Biochemist: Which surface does this nanobody cover on its target, a 4Fe-4S ferredoxin from Eubacteriales?

The target sequence is MLLLRGTTLTARRKAGGKSTVYVAAKVTKEKCSGCKLCIFTCPDPNVIKFVKANKKVEVDETRCKGCGLCAAVCPKGALAVSSL

The starting nanobody, numbered sequentially along its chain, is QVQLVESGGGLVQTGGSLRLSCAASGRTEYIDMMGWFRQAPGKEREFVSSIEIESGRKFYANSVKGRFTISRDNAKNTVYLQMNSLKAEDTAVYYCAALRSEDDDSPGDDFEIYWGQGTQVTVSS

The two are predicted to dock like this:
Amino acid sequence: MLLLRGTTLTARRKAGGKSTVYVAAKVTKEKCSGCKLCIFTCPDPNVIKFVKANKKVEVDETRCKGCGLCAAVCPKGALAVSSL
Amino acid sequence: QVQLVESGGGLVQTGGSLRLSCAASGRTEYIDMMGWFRQAPGKEREFVSSIEIESGRKFYANSVKGRFTISRDNAKNTVYLQMNSLKAEDTAVYYCAALRSEDDDSPGDDFEIYWGQGTQVTVSS
């Protein structure tokens, strides 16, 4: 009886392969300079965090909507949106 | 808390210039970055420019590089956006924003973003 949402799938469990419906930003930490511009531009304040211990950013992929704003602004190319 | 007040918006012809100002007050001591975003009717808010307060390092969206310049006045906690060679596509509400650090050694979620009310920029032929 439970139907998936119309044209938008928000399932968090893999069911035979990731589809393009589940895109999220991913960080290449080696490239990240810790400038926090991605945090500044992200519309959801709970998605991207700055980790003080290594001075890099991390993305909560479960909250990320895949809008790509962080990748567009990153001066080091450390963020990219890809299929999960 | 941080209060942000923008000024300097208005109507200008294509090719013209405007200078936006944003004055920060309140708990300004831990502001890490200040900058500008814009939102045109029916579109998503987009990043325009920012400046890191400590280092002075500046960032620009590709669409405004070479035309817009961000600067700041340390004595007044004020940032400016000099907007030259304005185009119709620059028409938007411009919002000042500030990223404030919490210096409590908690990793992760240590930043808050504060927004101004916005100032209208309209570029006409």

Structural biologist: A largely hydrophobic patch: helix residues L37, F40, T41 and V73, with C35, K36 and P75 in loops and F50 on a strand. Both the CDRs and the framework contact it. Every structure and binding outcome here is computed rather than measured.

Biochemist: How would I113K, in CDR3, change engagement with the target?

Structural biologist: It is predicted to strengthen it. Isoleucine only rests against the target's F40. Lysine keeps that contact, and its amino group adds hydrogen bonds to the backbone of F40 and C42, probably explaining the gain. This mutant becomes the current lead.

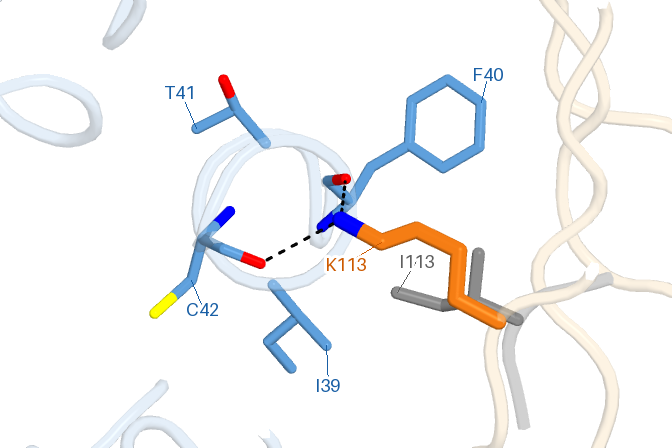
I113K beside target I39, F40, T41 and C42, with the old side chain gray, the new one orange and target residues blue. Only one of the repeated predictions is pictured each time, with dashes for its possible hydrogen bonds; only those that persist from model to model count as bonds in the text.

Biochemist: Are M34I in CDR1 and F59L in CDR2 together expected to increase affinity?

Structural biologist: No, a large decrease is expected. Position 34 only grazes the target's F40 either way. The binder's F59 spans target C35, L37 and P75, whereas leucine reaches only L37. I suspect the lost ring, though this pair cannot isolate it.

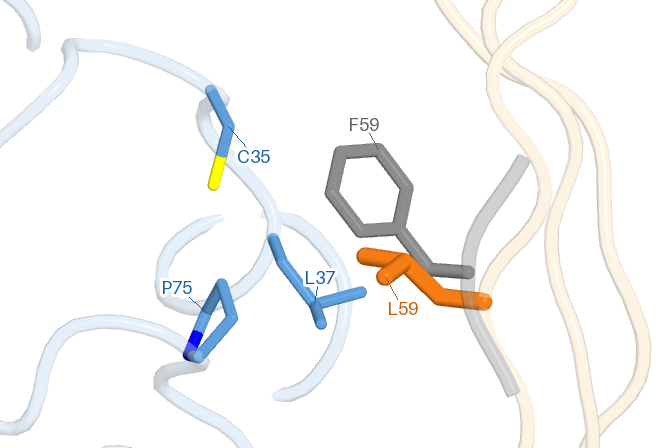
F59L with target C35, L37 and P75.

Biochemist: Say we engineer in E52Y in CDR2 and G108E in CDR3. Gain, loss or no real change?

Structural biologist: No real predicted change. Both original residues hardly meet the target. Tyrosine now lies against its C35 and hydrogen-bonds to that backbone. Glutamate forms a salt bridge with target K49 but sits near E58, where repulsion may offset the benefit. Neither is kept.

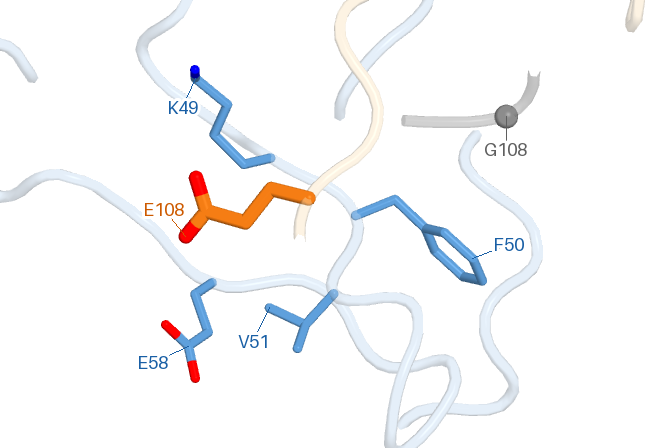
G108E with target K49, F50, V51 and E58, the old binder laid onto the new pose.

Biochemist: Does S50G, in CDR2, impair binding?

Structural biologist: No, predicted binding is left intact. Serine touches the target's F40, while glycine makes no lasting contact. That touch may be dispensable, or new CDR3 contacts with target K49 and F50 may compensate. Serine stays.

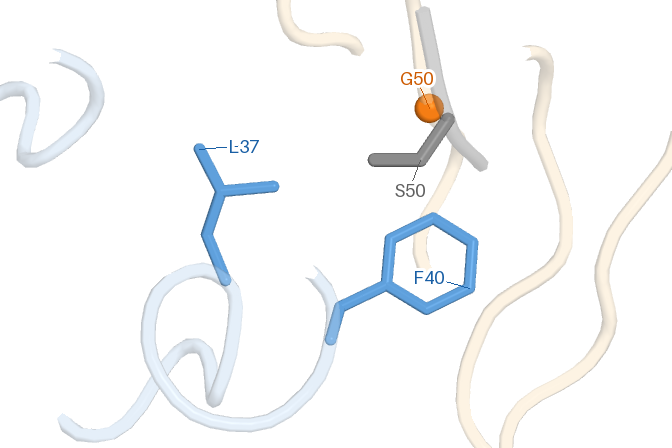
S50G with target L37 and F40.

Biochemist: How would P107Y and G108Y, both in CDR3, change engagement?

Structural biologist: They strengthen it in the model. Proline has a backbone hydrogen bond to target K52, and glycine scarcely makes contact. Y107 pairs backbones with K52 and leans on V51, while Y108 covers K49 and V51 and hydrogen-bonds to E58. The binder's D109 also pairs backbones with target F50, so the loop appears to settle along the strand. Both substitutions join the current lead and share the credit.

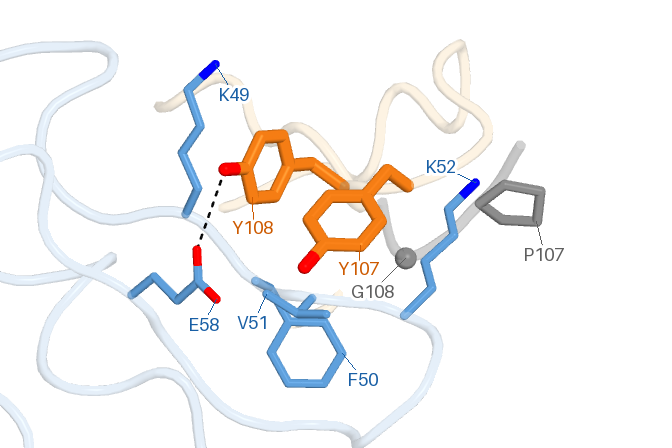
P107Y and G108Y with target K49, F50, V51, K52 and E58, the old binder laid onto the new pose.

Biochemist: Should M33K in CDR1 with D110Y in CDR3 increase affinity?

Structural biologist: Yes, an increase is expected. Methionine contacts target L37 and F40. Lysine keeps F40 and hydrogen-bonds to the C35 backbone, despite the like charge of K36 nearby. Where aspartate only brushes target K49, tyrosine lies against K49 and N46, and the binder's F111 gains a backbone hydrogen bond to N46. Either substitution could contribute, and both enter the current lead.

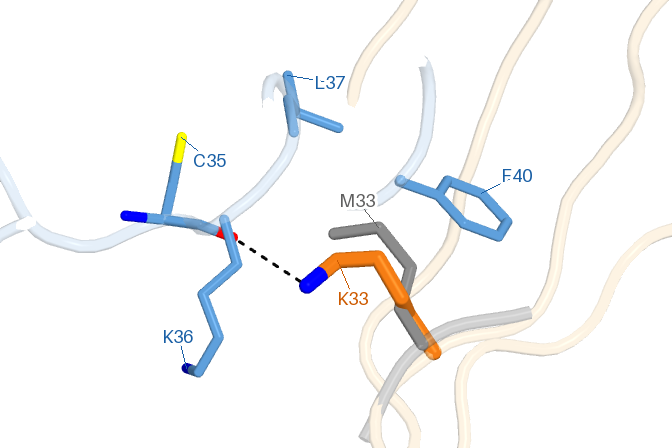
M33K with target C35, K36, L37 and F40.

Biochemist: Suppose we make E52D in CDR2. Gain, loss or neither?

Structural biologist: Neither, by prediction. Glutamate only skims the target's C35, and the shorter aspartate has no persistent contact, so there seems little to lose. The current lead stands.

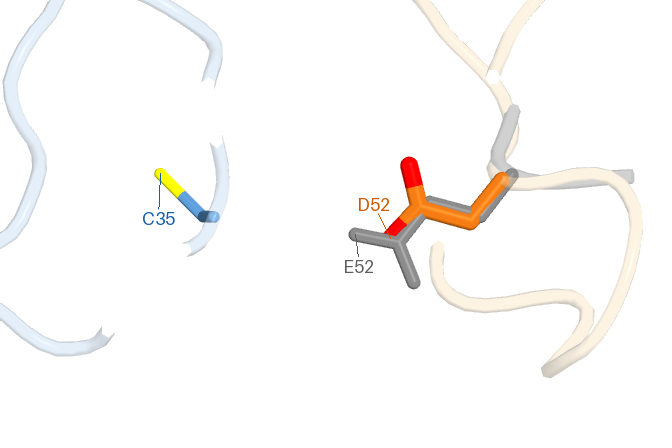
E52D near target C35.

Biochemist: Do A98R and F111Y, in CDR3, impair binding?

Structural biologist: Yes, predicted binding is severely impaired. In the current lead, A98 is marginal to target F40, and F111 sits against K36 and I39. The mutant cannot be placed reliably, so contacts offer no explanation. A bulky charge replacing alanine might disturb the loop's base.

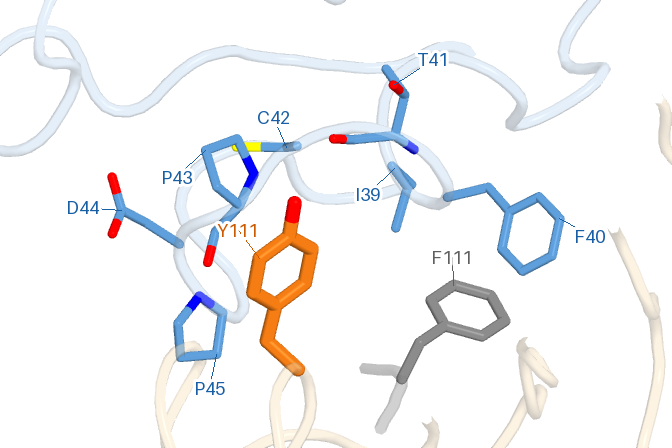
F111Y with target I39, F40, T41, C42, P43, D44 and P45, the mutant laid onto the earlier design's pose.

Biochemist: What would F59I, in CDR2, do to engagement?

Structural biologist: It is predicted to weaken it. Like leucine, isoleucine keeps target L37 but loses C35 and P75, and the binder's framework F47 also loses target F40. With this substitution isolated, the case for a broad ring is stronger. Phenylalanine stays.

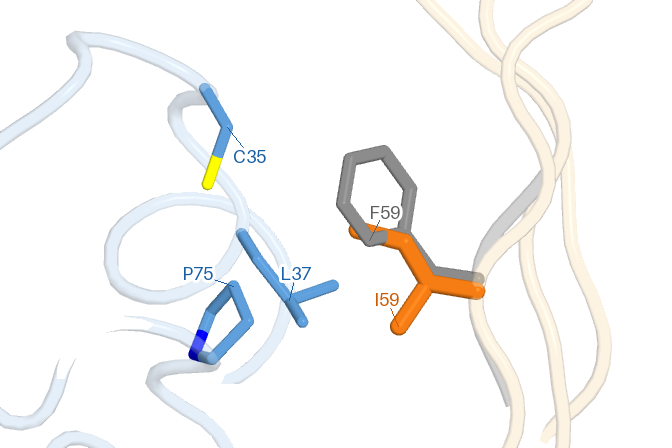
F59I with target C35, L37 and P75.

Biochemist: Is E52D in CDR2 plus D109Y in CDR3 expected to raise affinity?

Structural biologist: No, essentially no change is expected. Position 52 remains peripheral. Tyrosine at 109 reproduces aspartate's contacts with target F50 and K52, including the backbone pairing with F50, which needs no particular side chain. Neither is adopted.

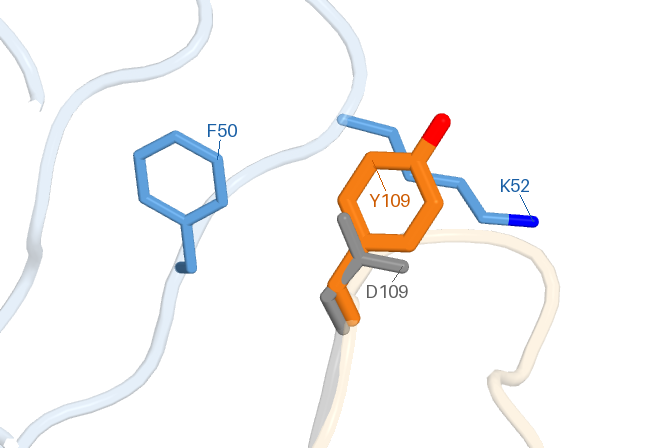
D109Y with target F50 and K52.

Biochemist: Say we introduce K33F in CDR1 and F111W in CDR3. Gain or loss?

Structural biologist: A large predicted loss. Phenylalanine at 33 touches target C35, K36, L37 and F40, but cannot make lysine's hydrogen bond. Tryptophan keeps I39 and trades K36 and the N46 bond for P45, while the binder's Y110 loses N46 and K49. Extra bulk may dislodge CDR3, but I cannot apportion the blame.

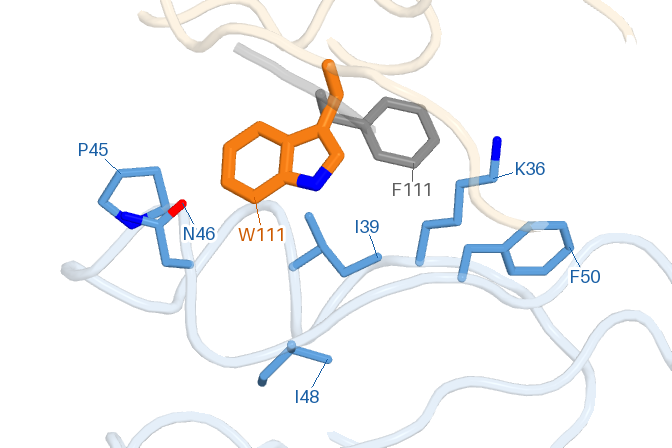
F111W with target K36, I39, P45, N46, I48 and F50.

Biochemist: Do D105I and F111Y, in CDR3, impair binding?

Structural biologist: Yes, modelled binding suffers. Position 105 loses its backbone hydrogen bond to target K52, although the binder's S106 picks one up. Y111 keeps target K36 and I39 but loses the N46 bond. Either change could be responsible, and both are dropped.

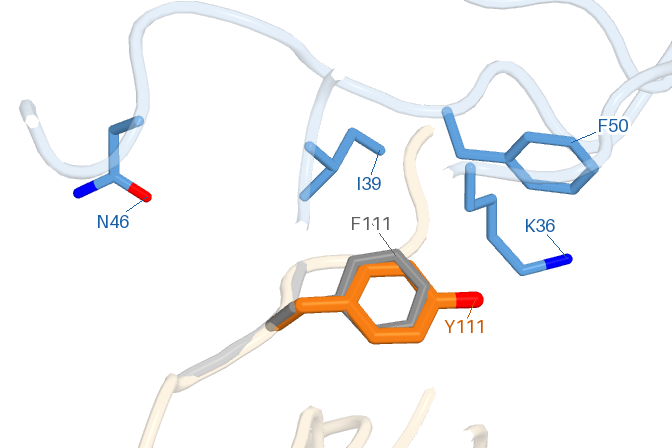
F111Y with target K36, I39, N46 and F50.

Biochemist: How would K33V, in CDR1, affect engagement?

Structural biologist: It weakens predicted engagement sharply. Valine still touches target F40 but cannot bond to the C35 backbone. The binder's D32 also loses its salt bridge to K36, and F111 its bond to N46. Since methionine serves here in earlier designs, length and flexibility may matter alongside lysine's polar tip.

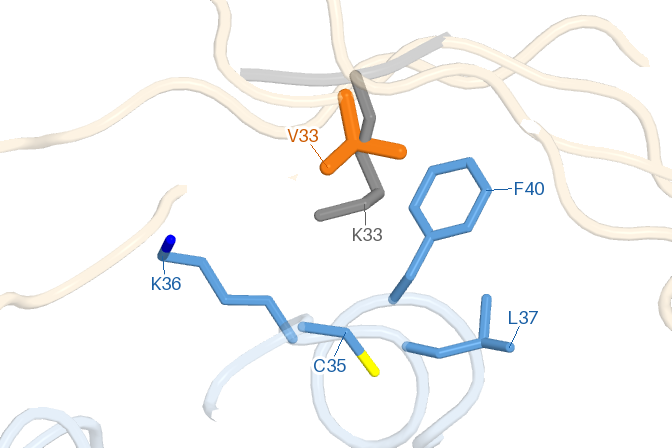
K33V with target C35, K36, L37 and F40.

Biochemist: Would you expect D109Y with F111Y, in CDR3, to increase affinity?

Structural biologist: No, the prediction is about level. Position 109 keeps its contacts. Y111 loses the bond to target N46 but adds F50, and the binder's Y107 loses target V51. Tyrosine at 111 seems tolerable, then, but the current lead is retained.

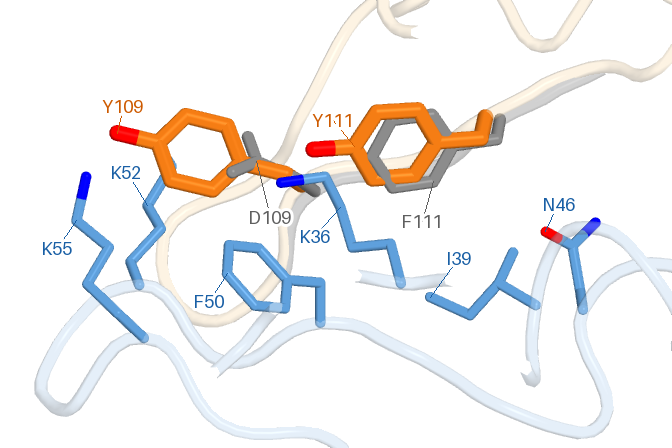
D109Y and F111Y with target K36, I39, N46, F50, K52 and K55.

Biochemist: Suppose we build in R57L in CDR2 and L99R in CDR3. Gain, loss or no change?

Structural biologist: A heavy predicted loss, with no trustworthy binding mode to inspect. In the current lead, R57 hardly reaches target C35, while L99 nestles against I39 and F40. A charge on that hydrophobic surface is the likelier culprit, though that is only an inference.

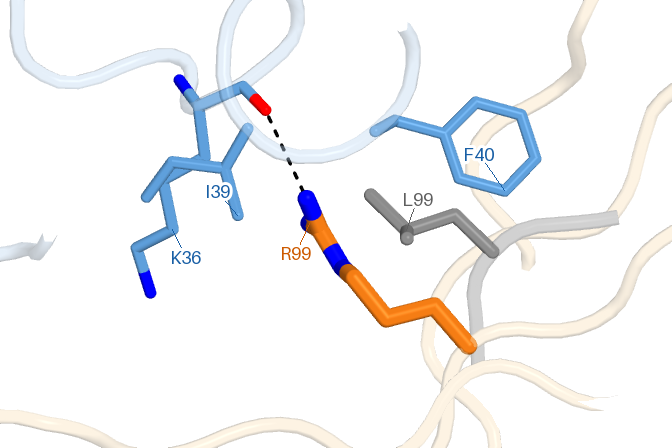
L99R with target K36, I39 and F40.

Biochemist: Do M34R in CDR1 and F111Y in CDR3 impair binding?

Structural biologist: No, predicted binding holds steady. Arginine, like methionine, only grazes target F40, and Y111 keeps K36 and I39 without the N46 bond. Neither is kept. Tolerating tyrosine again suggests that its earlier partners, A98R and D105I, account for those losses.

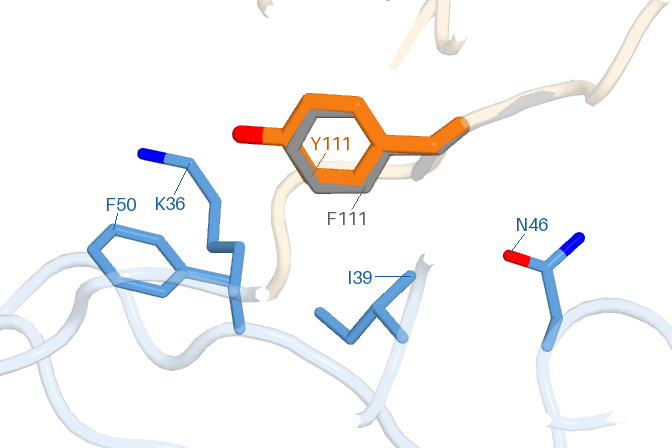
F111Y with target K36, I39, N46 and F50.

Biochemist: Which design is best overall?

Structural biologist: The one carrying M33K, P107Y, G108Y, D110Y and I113K. It is predicted to bind far better than the start, with a confidently modelled interface.

Its sequence is QVQLVESGGGLVQTGGSLRLSCAASGRTEYIDKMGWFRQAPGKEREFVSSIEIESGRKFYANSVKGRFTISRDNAKNTVYLQMNSLKAEDTAVYYCAALRSEDDDSYYDYFEKYWGQGTQVTVSS

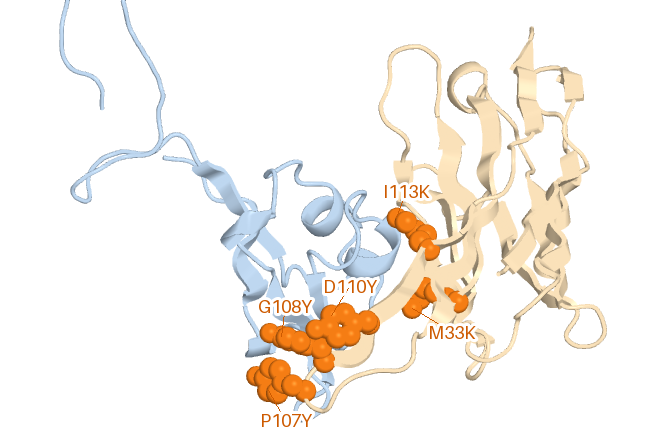
The final complex, with the target pale blue, the binder pale orange and side chains that differ from the start as orange spheres.

Biochemist: So what does this target want from a binder?

Structural biologist: The predictions favor hydrophobic cover around its F40, supplied by the binder's F37, F47, A97 and L99, and an aromatic ring at 59 spanning target C35, L37 and P75. Lysines at 33 and 113 suit the edges, touching F40 while bonding to the target's backbone. Along the strand from target K49 to K52, they favor CDR3 backbone pairing and tyrosines at 107, 108 and 110, with phenylalanine or tyrosine at 111 against target K36 and I39.

Binder positions 34, 50, 52 and 109 appear more forgiving. The predictions argue against valine at 33 and smaller aliphatic residues at 59. On the less certain evidence of paired substitutions, they also disfavor arginine at 98 or 99, isoleucine at 105, and phenylalanine at 33 combined with tryptophan at 111.